# Mutating a minibinder against Pseudomonas regulator of nucleoside diphosphate kinase

Target, the Pseudomonas regulator of nucleoside diphosphate kinase: MRHAAPITVSTVDLPHLEQLLDELPEFGPIAEALDEELSRARVVPPEQIDSVVTMNSRVLCREADSGKEYQITLVYPRDAGEEGRVSVLAPAGSVLLGAHVGEILSWPVPGGKERRVELMSLETAVGRSDSHALSE

Starting design, a 73-residue minibinder: MRYTQEELKEIVKKAYEEKGSVASLNNSNYPQENLEGYSFEAYRDDDGRIVANAYAYDEDTGVYQVAATVELQ

In silico complex, binder last:
């Protein structure tokens, strides 16, 4: 229930996300929320995904108060680590999945506060060549 | 960061051994350690092993990033 409307998930990502959840040794609150989001998700082929964060998307975020920008890549837990790769099961990652460009997102951070960011742009793994490859 | 990588691994191992749960560390209603700014998840890797990630909040990116990874049983 992190999003008011059902999120959009690709036909490629859905089975991998379902397998991830099915194989978890335990269900935490983030996994429970993800499971609920997937149960009501709109599932479409990846070529119909437009401006929506999917697995392996690289997103440009802008923090609302400071204007500071940074990139996050949304990944599966085994790919999480350095270089801004954030697991879908980590706090920010679960909010990013299914978000739209232009949306303002928030997640809890230390000190009882929430971080607010605007999703400025994204590149999917399929769309990393989004410049139409100069040799079209 | 309040805890070293090795301290985080020990916290995770203890929770798993005592409660059978890593995600229980995320419950602010039962803190035995000061874990503000950390998040924990366990998953099964492709080899079938149970692995836990301890995530620590990173002010530069505004997200929780991996601070320790420990193989559980």

The site included the target's loops at L24–G28 and P77–G84, the S87–A92 stretch, and the region around W107 and P110. The binder met it mainly with three strands, their adjoining loops and the start of helix 2. All structures and effects on binding were predicted by computer, not measured. Each candidate was made from the best design so far and compared with it, and mutations always refer to the binder.

## 1. Y64K

Y64K underperformed the starting design by a wide margin in silico and was dropped. Y64, on strand 3, had rested against target P91, and with lysine no reliable complex was predicted. Aromatic rings stack well on proline, an interaction that a flexible, charged chain probably could not replace.

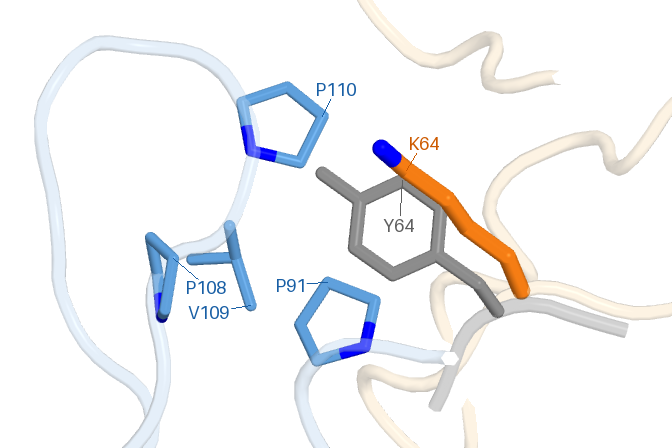
Y64K near target P91 and P108–P110, with the old side chain gray, the new one orange and target residues blue. Only one of the repeated predictions is pictured each time, with dashes for its possible hydrogen bonds; the text follows the consensus of the predictions, so the two can differ.

## 2. E36L

E36L was computed to be unfavorable and was set aside. The loop glutamate had lain against target P110 and hydrogen-bonded to the backbone of G111. Leucine, whose side chain cannot hydrogen-bond, only grazed them, suggesting that this spot suited a polar group.

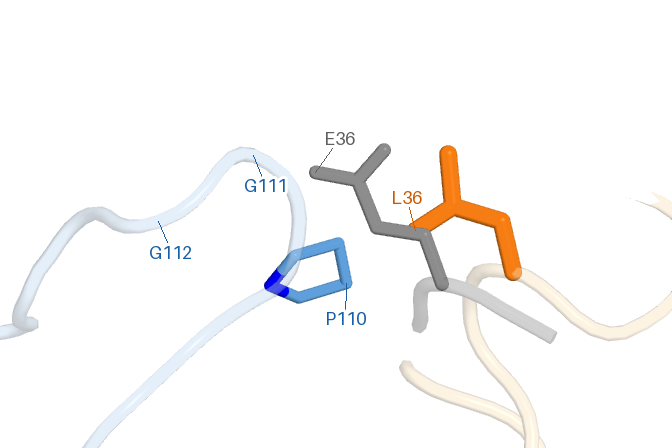
E36L beside target P110, G111 and G112.

## 3. V66Y

V66Y made no clear difference in silico, so valine stayed. On strand 3, both side chains covered target A80 and G81. Contacts shifted elsewhere, with binder E41 gaining a hydrogen bond to target S87 and binder D60 losing its backbone bond to target K68, but the larger ring brought no net benefit.

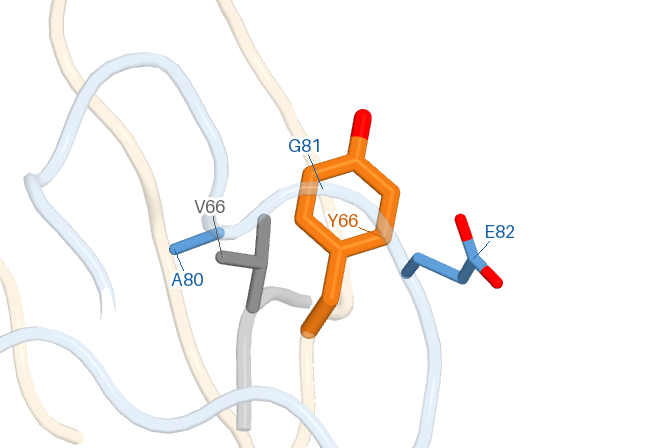
V66Y beside target A80, G81 and E82.

## 4. R44Y+Y64V

R44Y+Y64V was computed to be strongly unfavorable and was discarded. R44, on strand 1, had touched target E23 and hydrogen-bonded to its backbone, while Y64 had covered target P91. The candidate could not be placed on the target with confidence. This echoed Y64K, although R44Y may have contributed.

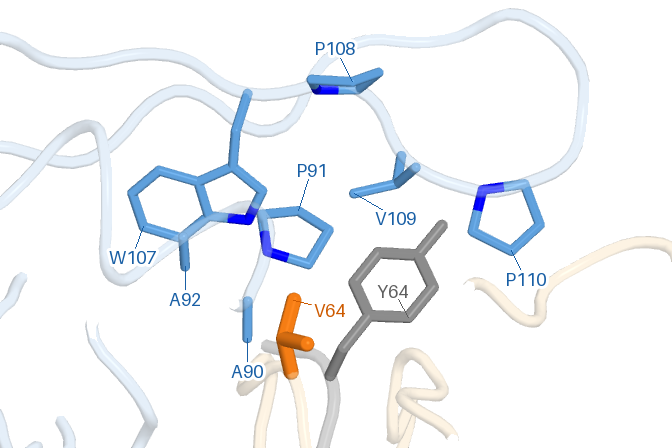
Y64V, laid onto the earlier design's pose, near target A90–A92 and W107–P110.

## 5. S39F

S39F outperformed the starting design in silico and became the best design so far. Serine on strand 1 had reached only target P91, whereas phenylalanine spanned I30, A90 and P91. Binder E41 also gained a hydrogen bond to target S87, while a few packing contacts lapsed elsewhere. Covering this nonpolar patch with a ring was the likely source of the gain.

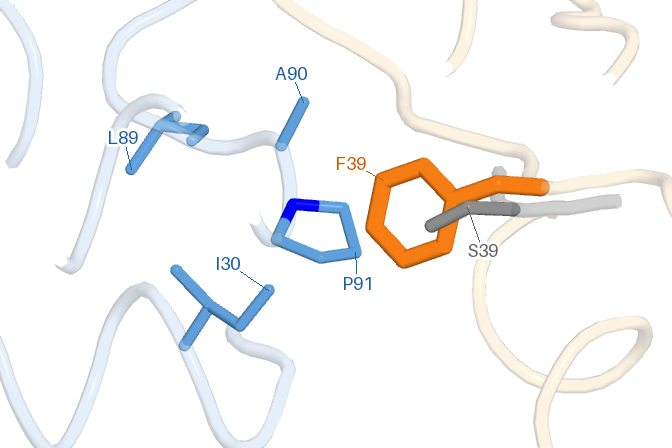
S39F among target I30, L89, A90 and P91.

## 6. Y57L

Y57L was computed to be neutral and was not adopted. Tyrosine on strand 2 had contacted target V109 and P110. Leucine kept only P110, which binder E36 now also touched. A smaller hydrophobic side chain seemed sufficient here.

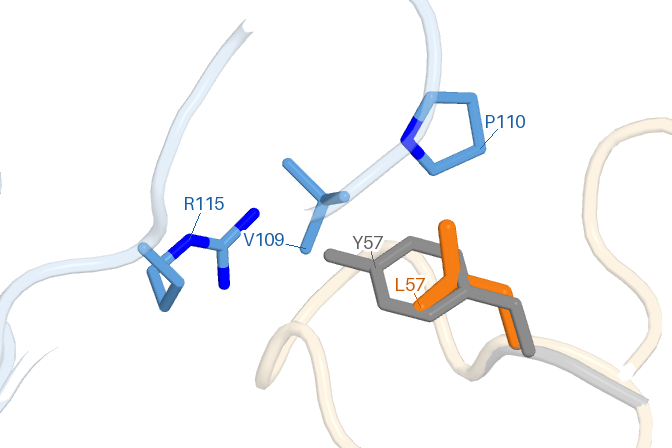
Y57L near target V109, P110 and R115.

## 7. E59L+Q65G

The pair E59L+Q65G underperformed in silico and was dropped. In its loop, E59 had made a backbone hydrogen bond to target R115, which L59 scarcely reached. On strand 3, glycine gave up Q65's faint contact with target E82 and E83. Binder T61 also lost its hold on target Y70. Removing an acid near arginine or loosening the strand with glycine could each have been responsible.

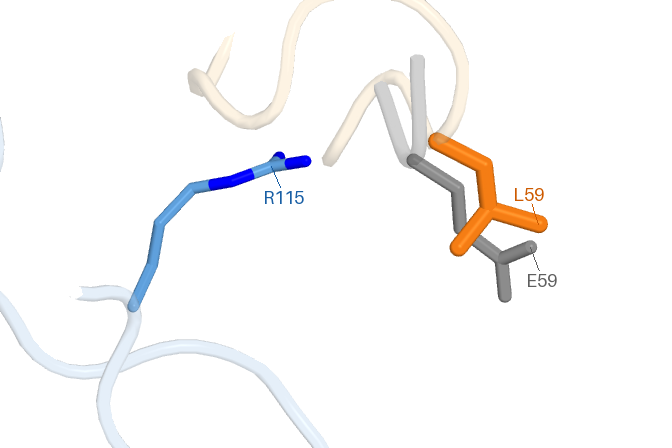
E59L beside target R115.

## 8. Y43N+Q65I

Y43N+Q65I was computed to be unfavorable, and neither mutation was kept. Y43, on strand 1, had lain across target P77 and R78, but the shorter asparagine reached only P77. I65 made no lasting target contact, where glutamine had brushed E82 and E83. Losing the ring against arginine was a plausible cost, though the two effects were not separated.

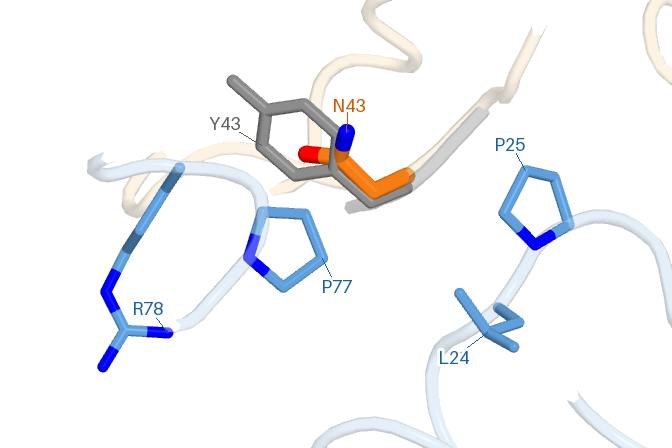
Y43N near target L24, P25, P77 and R78.

## 9. F39A

F39A underperformed heavily in silico, so phenylalanine remained. Alanine lost the contacts with target I30, A90 and P91, and regained packing at binder E36 and A42 did not compensate. Together with S39F, this suggested that the patch needed a large side chain to cover it.

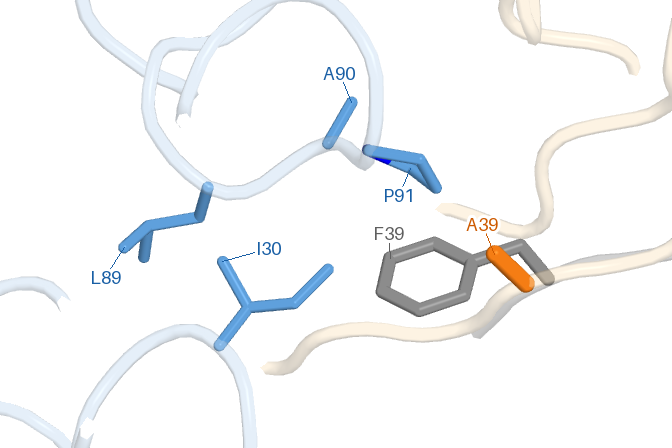
F39A facing target I30, L89, A90 and P91.

## 10. V63M

V63M was computed to be unfavorable and was left behind. Valine on strand 3 had sat among target I72, V86 and A92. Methionine reached Y70 and W107 but left V86, and binder T61 lost its packing against target Y70. The long, flexible chain may have crowded its neighbor and suited the strand less well than a β-branched one.

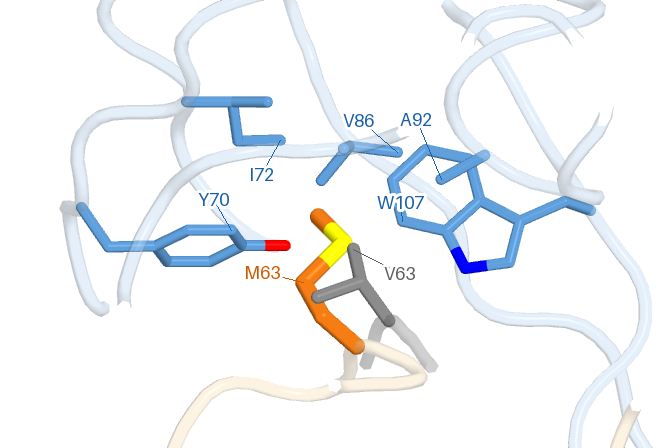
V63M among target Y70, I72, V86, A92 and W107.

## 11. E41D

With E41D, predicted binding was essentially unchanged, and glutamate was retained. E41, on strand 1, had touched target P77 and hydrogen-bonded to S87, whereas the shorter aspartate only skimmed S87 and L89. That hydrogen bond appeared dispensable.

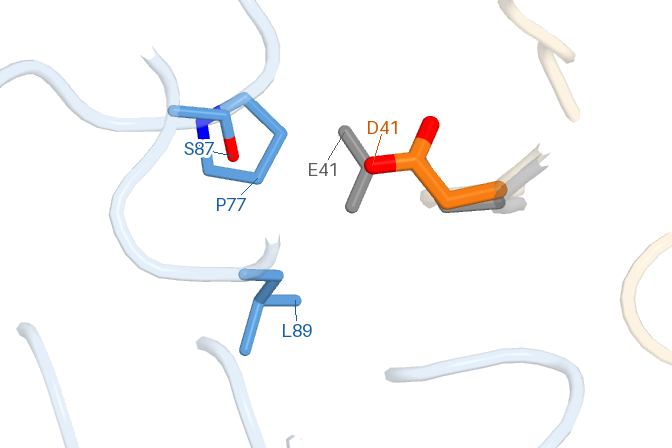
E41D near target P77, S87 and L89.

## 12. A23E+E71L

A23E+E71L outperformed the S39F design in silico, and both mutations were carried forward. In helix 2, binder E23 kept alanine's backbone hydrogen bond and packing with target E26, and extended to G28. Position 71, on strand 3, had no persistent target contact before or after. The added reach may have helped, as may leucine's better fit to a strand, but neither mutation was tested alone.

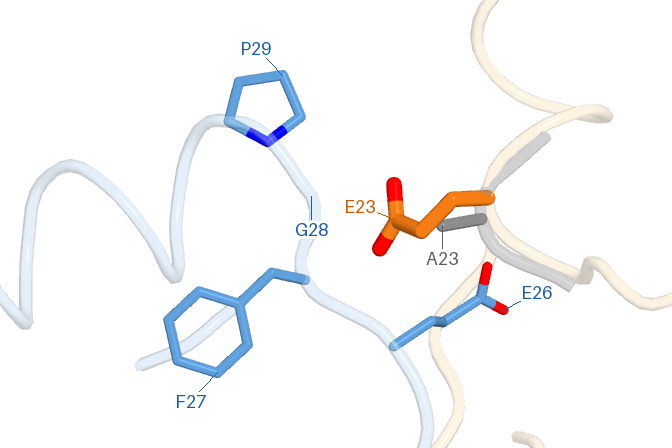
A23E beside target E26, F27, G28 and P29.

## 13. V63I

V63I performed on a par with the best design so far in silico and was not kept. Isoleucine held target I72 and V86 but lost valine's contacts with A92 and W107. Set beside V63M, this suggested that a compact, β-branched shape mattered more than how many target residues were touched.

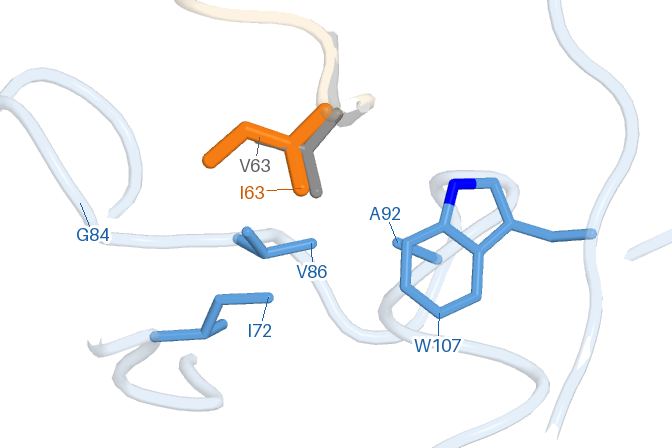
V63I near target I72, G84, V86, A92 and W107.

## 14. T69I

T69I was computed to be favorable and joined the best design so far. Threonine on strand 3 had made no stable target contact, and isoleucine only just reached target G81. Binder Q65, however, gained a hydrogen bond to the backbone of target G84. The direct contact explained little, so the benefit may have come from how the strand settled.

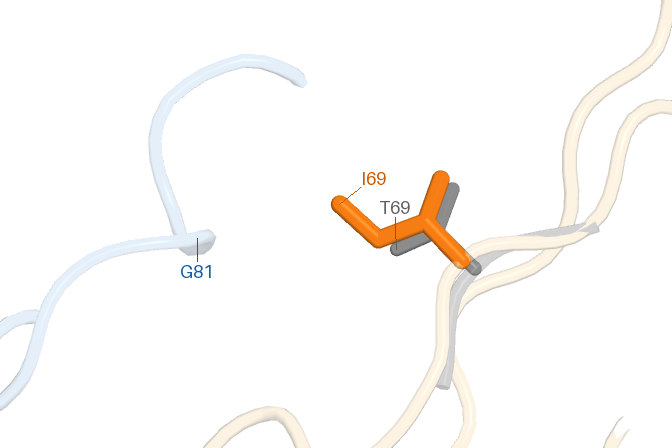
T69I near target G81.

## 15. E23T

E23T had no appreciable computed effect, so the binder kept its glutamate. Threonine preserved the backbone bond and packing with target E26 and added a side-chain hydrogen bond to it, but lost G28. Elsewhere, binder D58 came close to the like-charged target E83. Position 23 apparently did not require a negative charge.

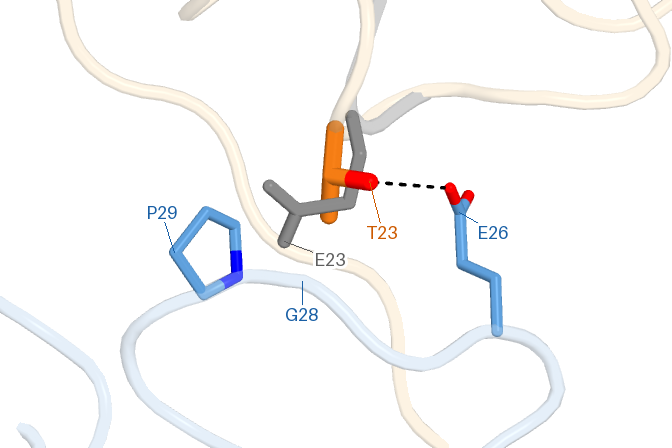
Binder mutation E23T beside target E26, G28 and P29.

## 16. A42L

A42L came out level in silico and was not adopted. Alanine on strand 1 had only skirted target L24–E26, while leucine pressed against P25 and E26. Binder E23 also ended up near target E26, and repulsion between these acids may have offset the extra packing.

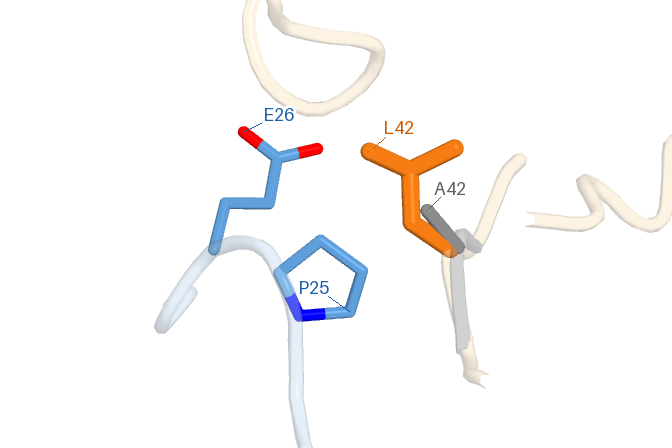
A42L beside target P25 and E26.

## 17. E41Y

E41Y was computed to be highly unfavorable and was discarded. Tyrosine kept the contact with target P77 but lost the hydrogen bond to S87. The binder shifted on the target, and its residues 21–23 all lost their hydrogen bonds to target E26. Since E41D had given up the S87 bond without penalty, the ring's bulk was the likelier cause.

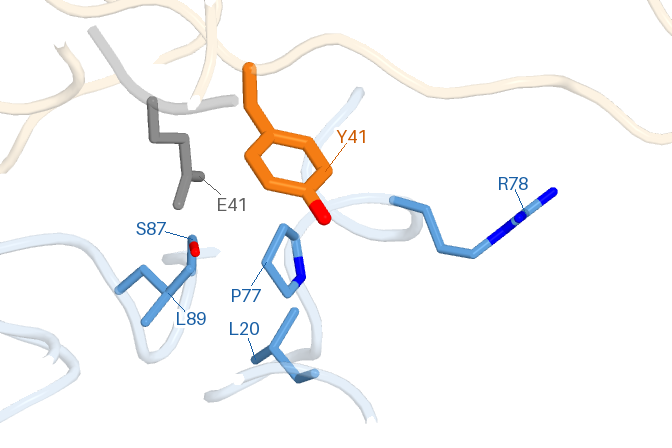
E41Y near target L20, P77, R78, S87 and L89.

## 18. V22I

The computed effect of V22I was negligible, and valine stayed. Both residues bonded to target E26 through the backbone of helix 2, an interaction that an extra side-chain carbon would not be expected to alter.

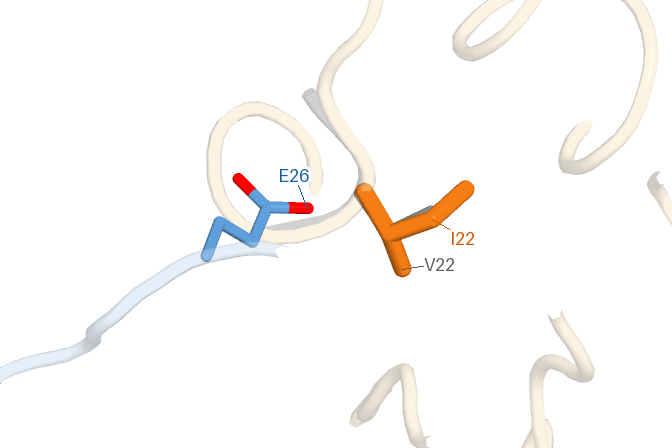
V22I beside target E26.

## 19. Q65E+V66E

Q65E+V66E underperformed in silico and was not kept. On strand 3, E65 lost glutamine's hydrogen bond to the backbone of target G84 and merely brushed G81. E66 kept target G81 but lost A80. Glutamate cannot donate a hydrogen bond as glutamine can, and both new acids lay near target E82 and E83. Either mutation could have carried the cost.

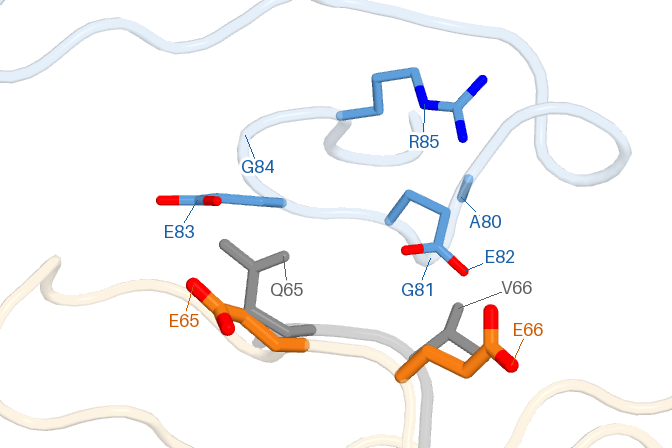
Q65E+V66E along target A80–R85.

## The final design and what the target favors

The best design overall carried A23E+S39F+T69I+E71L and far outperformed the starting design in silico, with a confidently predicted interface.

Final sequence: MRYTQEELKEIVKKAYEEKGSVESLNNSNYPQENLEGYFFEAYRDDDGRIVANAYAYDEDTGVYQVAAIVLLQ

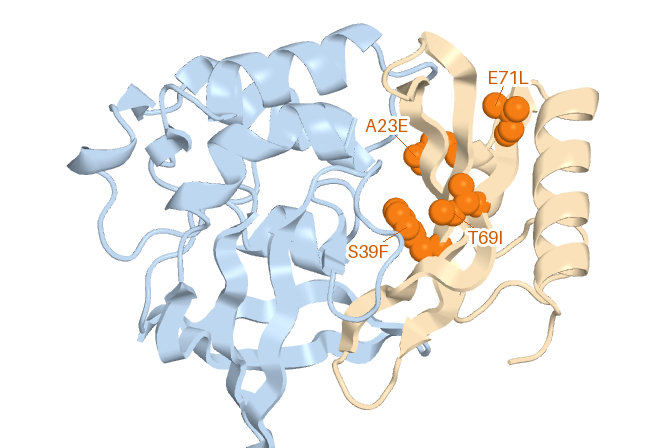
The final complex, with the target pale blue, the binder pale orange and side chains that differ from the start as orange spheres.

The predictions favored aromatic cover around target P91. Binder F39, spanning target I30, A90 and P91, had the clearest support, and both candidates that replaced Y64 lost a reliable complex. Binder position 63, beside target V86, suited valine or isoleucine better than methionine. Positions 57 and 66 were more forgiving, accepting leucine and tyrosine respectively.

Polar contacts surrounded these nonpolar ones. Binder residues 21–23 held target E26, largely through their backbone, and tolerated the side-chain changes tried at 22 and 23. Binder E36 was preferred over leucine for its apparent role in bonding to target G111. Paired mutations gave weaker support for keeping binder Y43 against target P77 and R78, E59 near target R115, and Q65 beside the target's G81–G84 loop. Isoleucine was favored over threonine at binder position 69, despite little direct contact.

The predictions argued against a small side chain at binder position 39, loss of the ring at 64, a bulky ring at 41, where either acid served, and a pair of acids at 65 and 66 next to the target's own glutamates.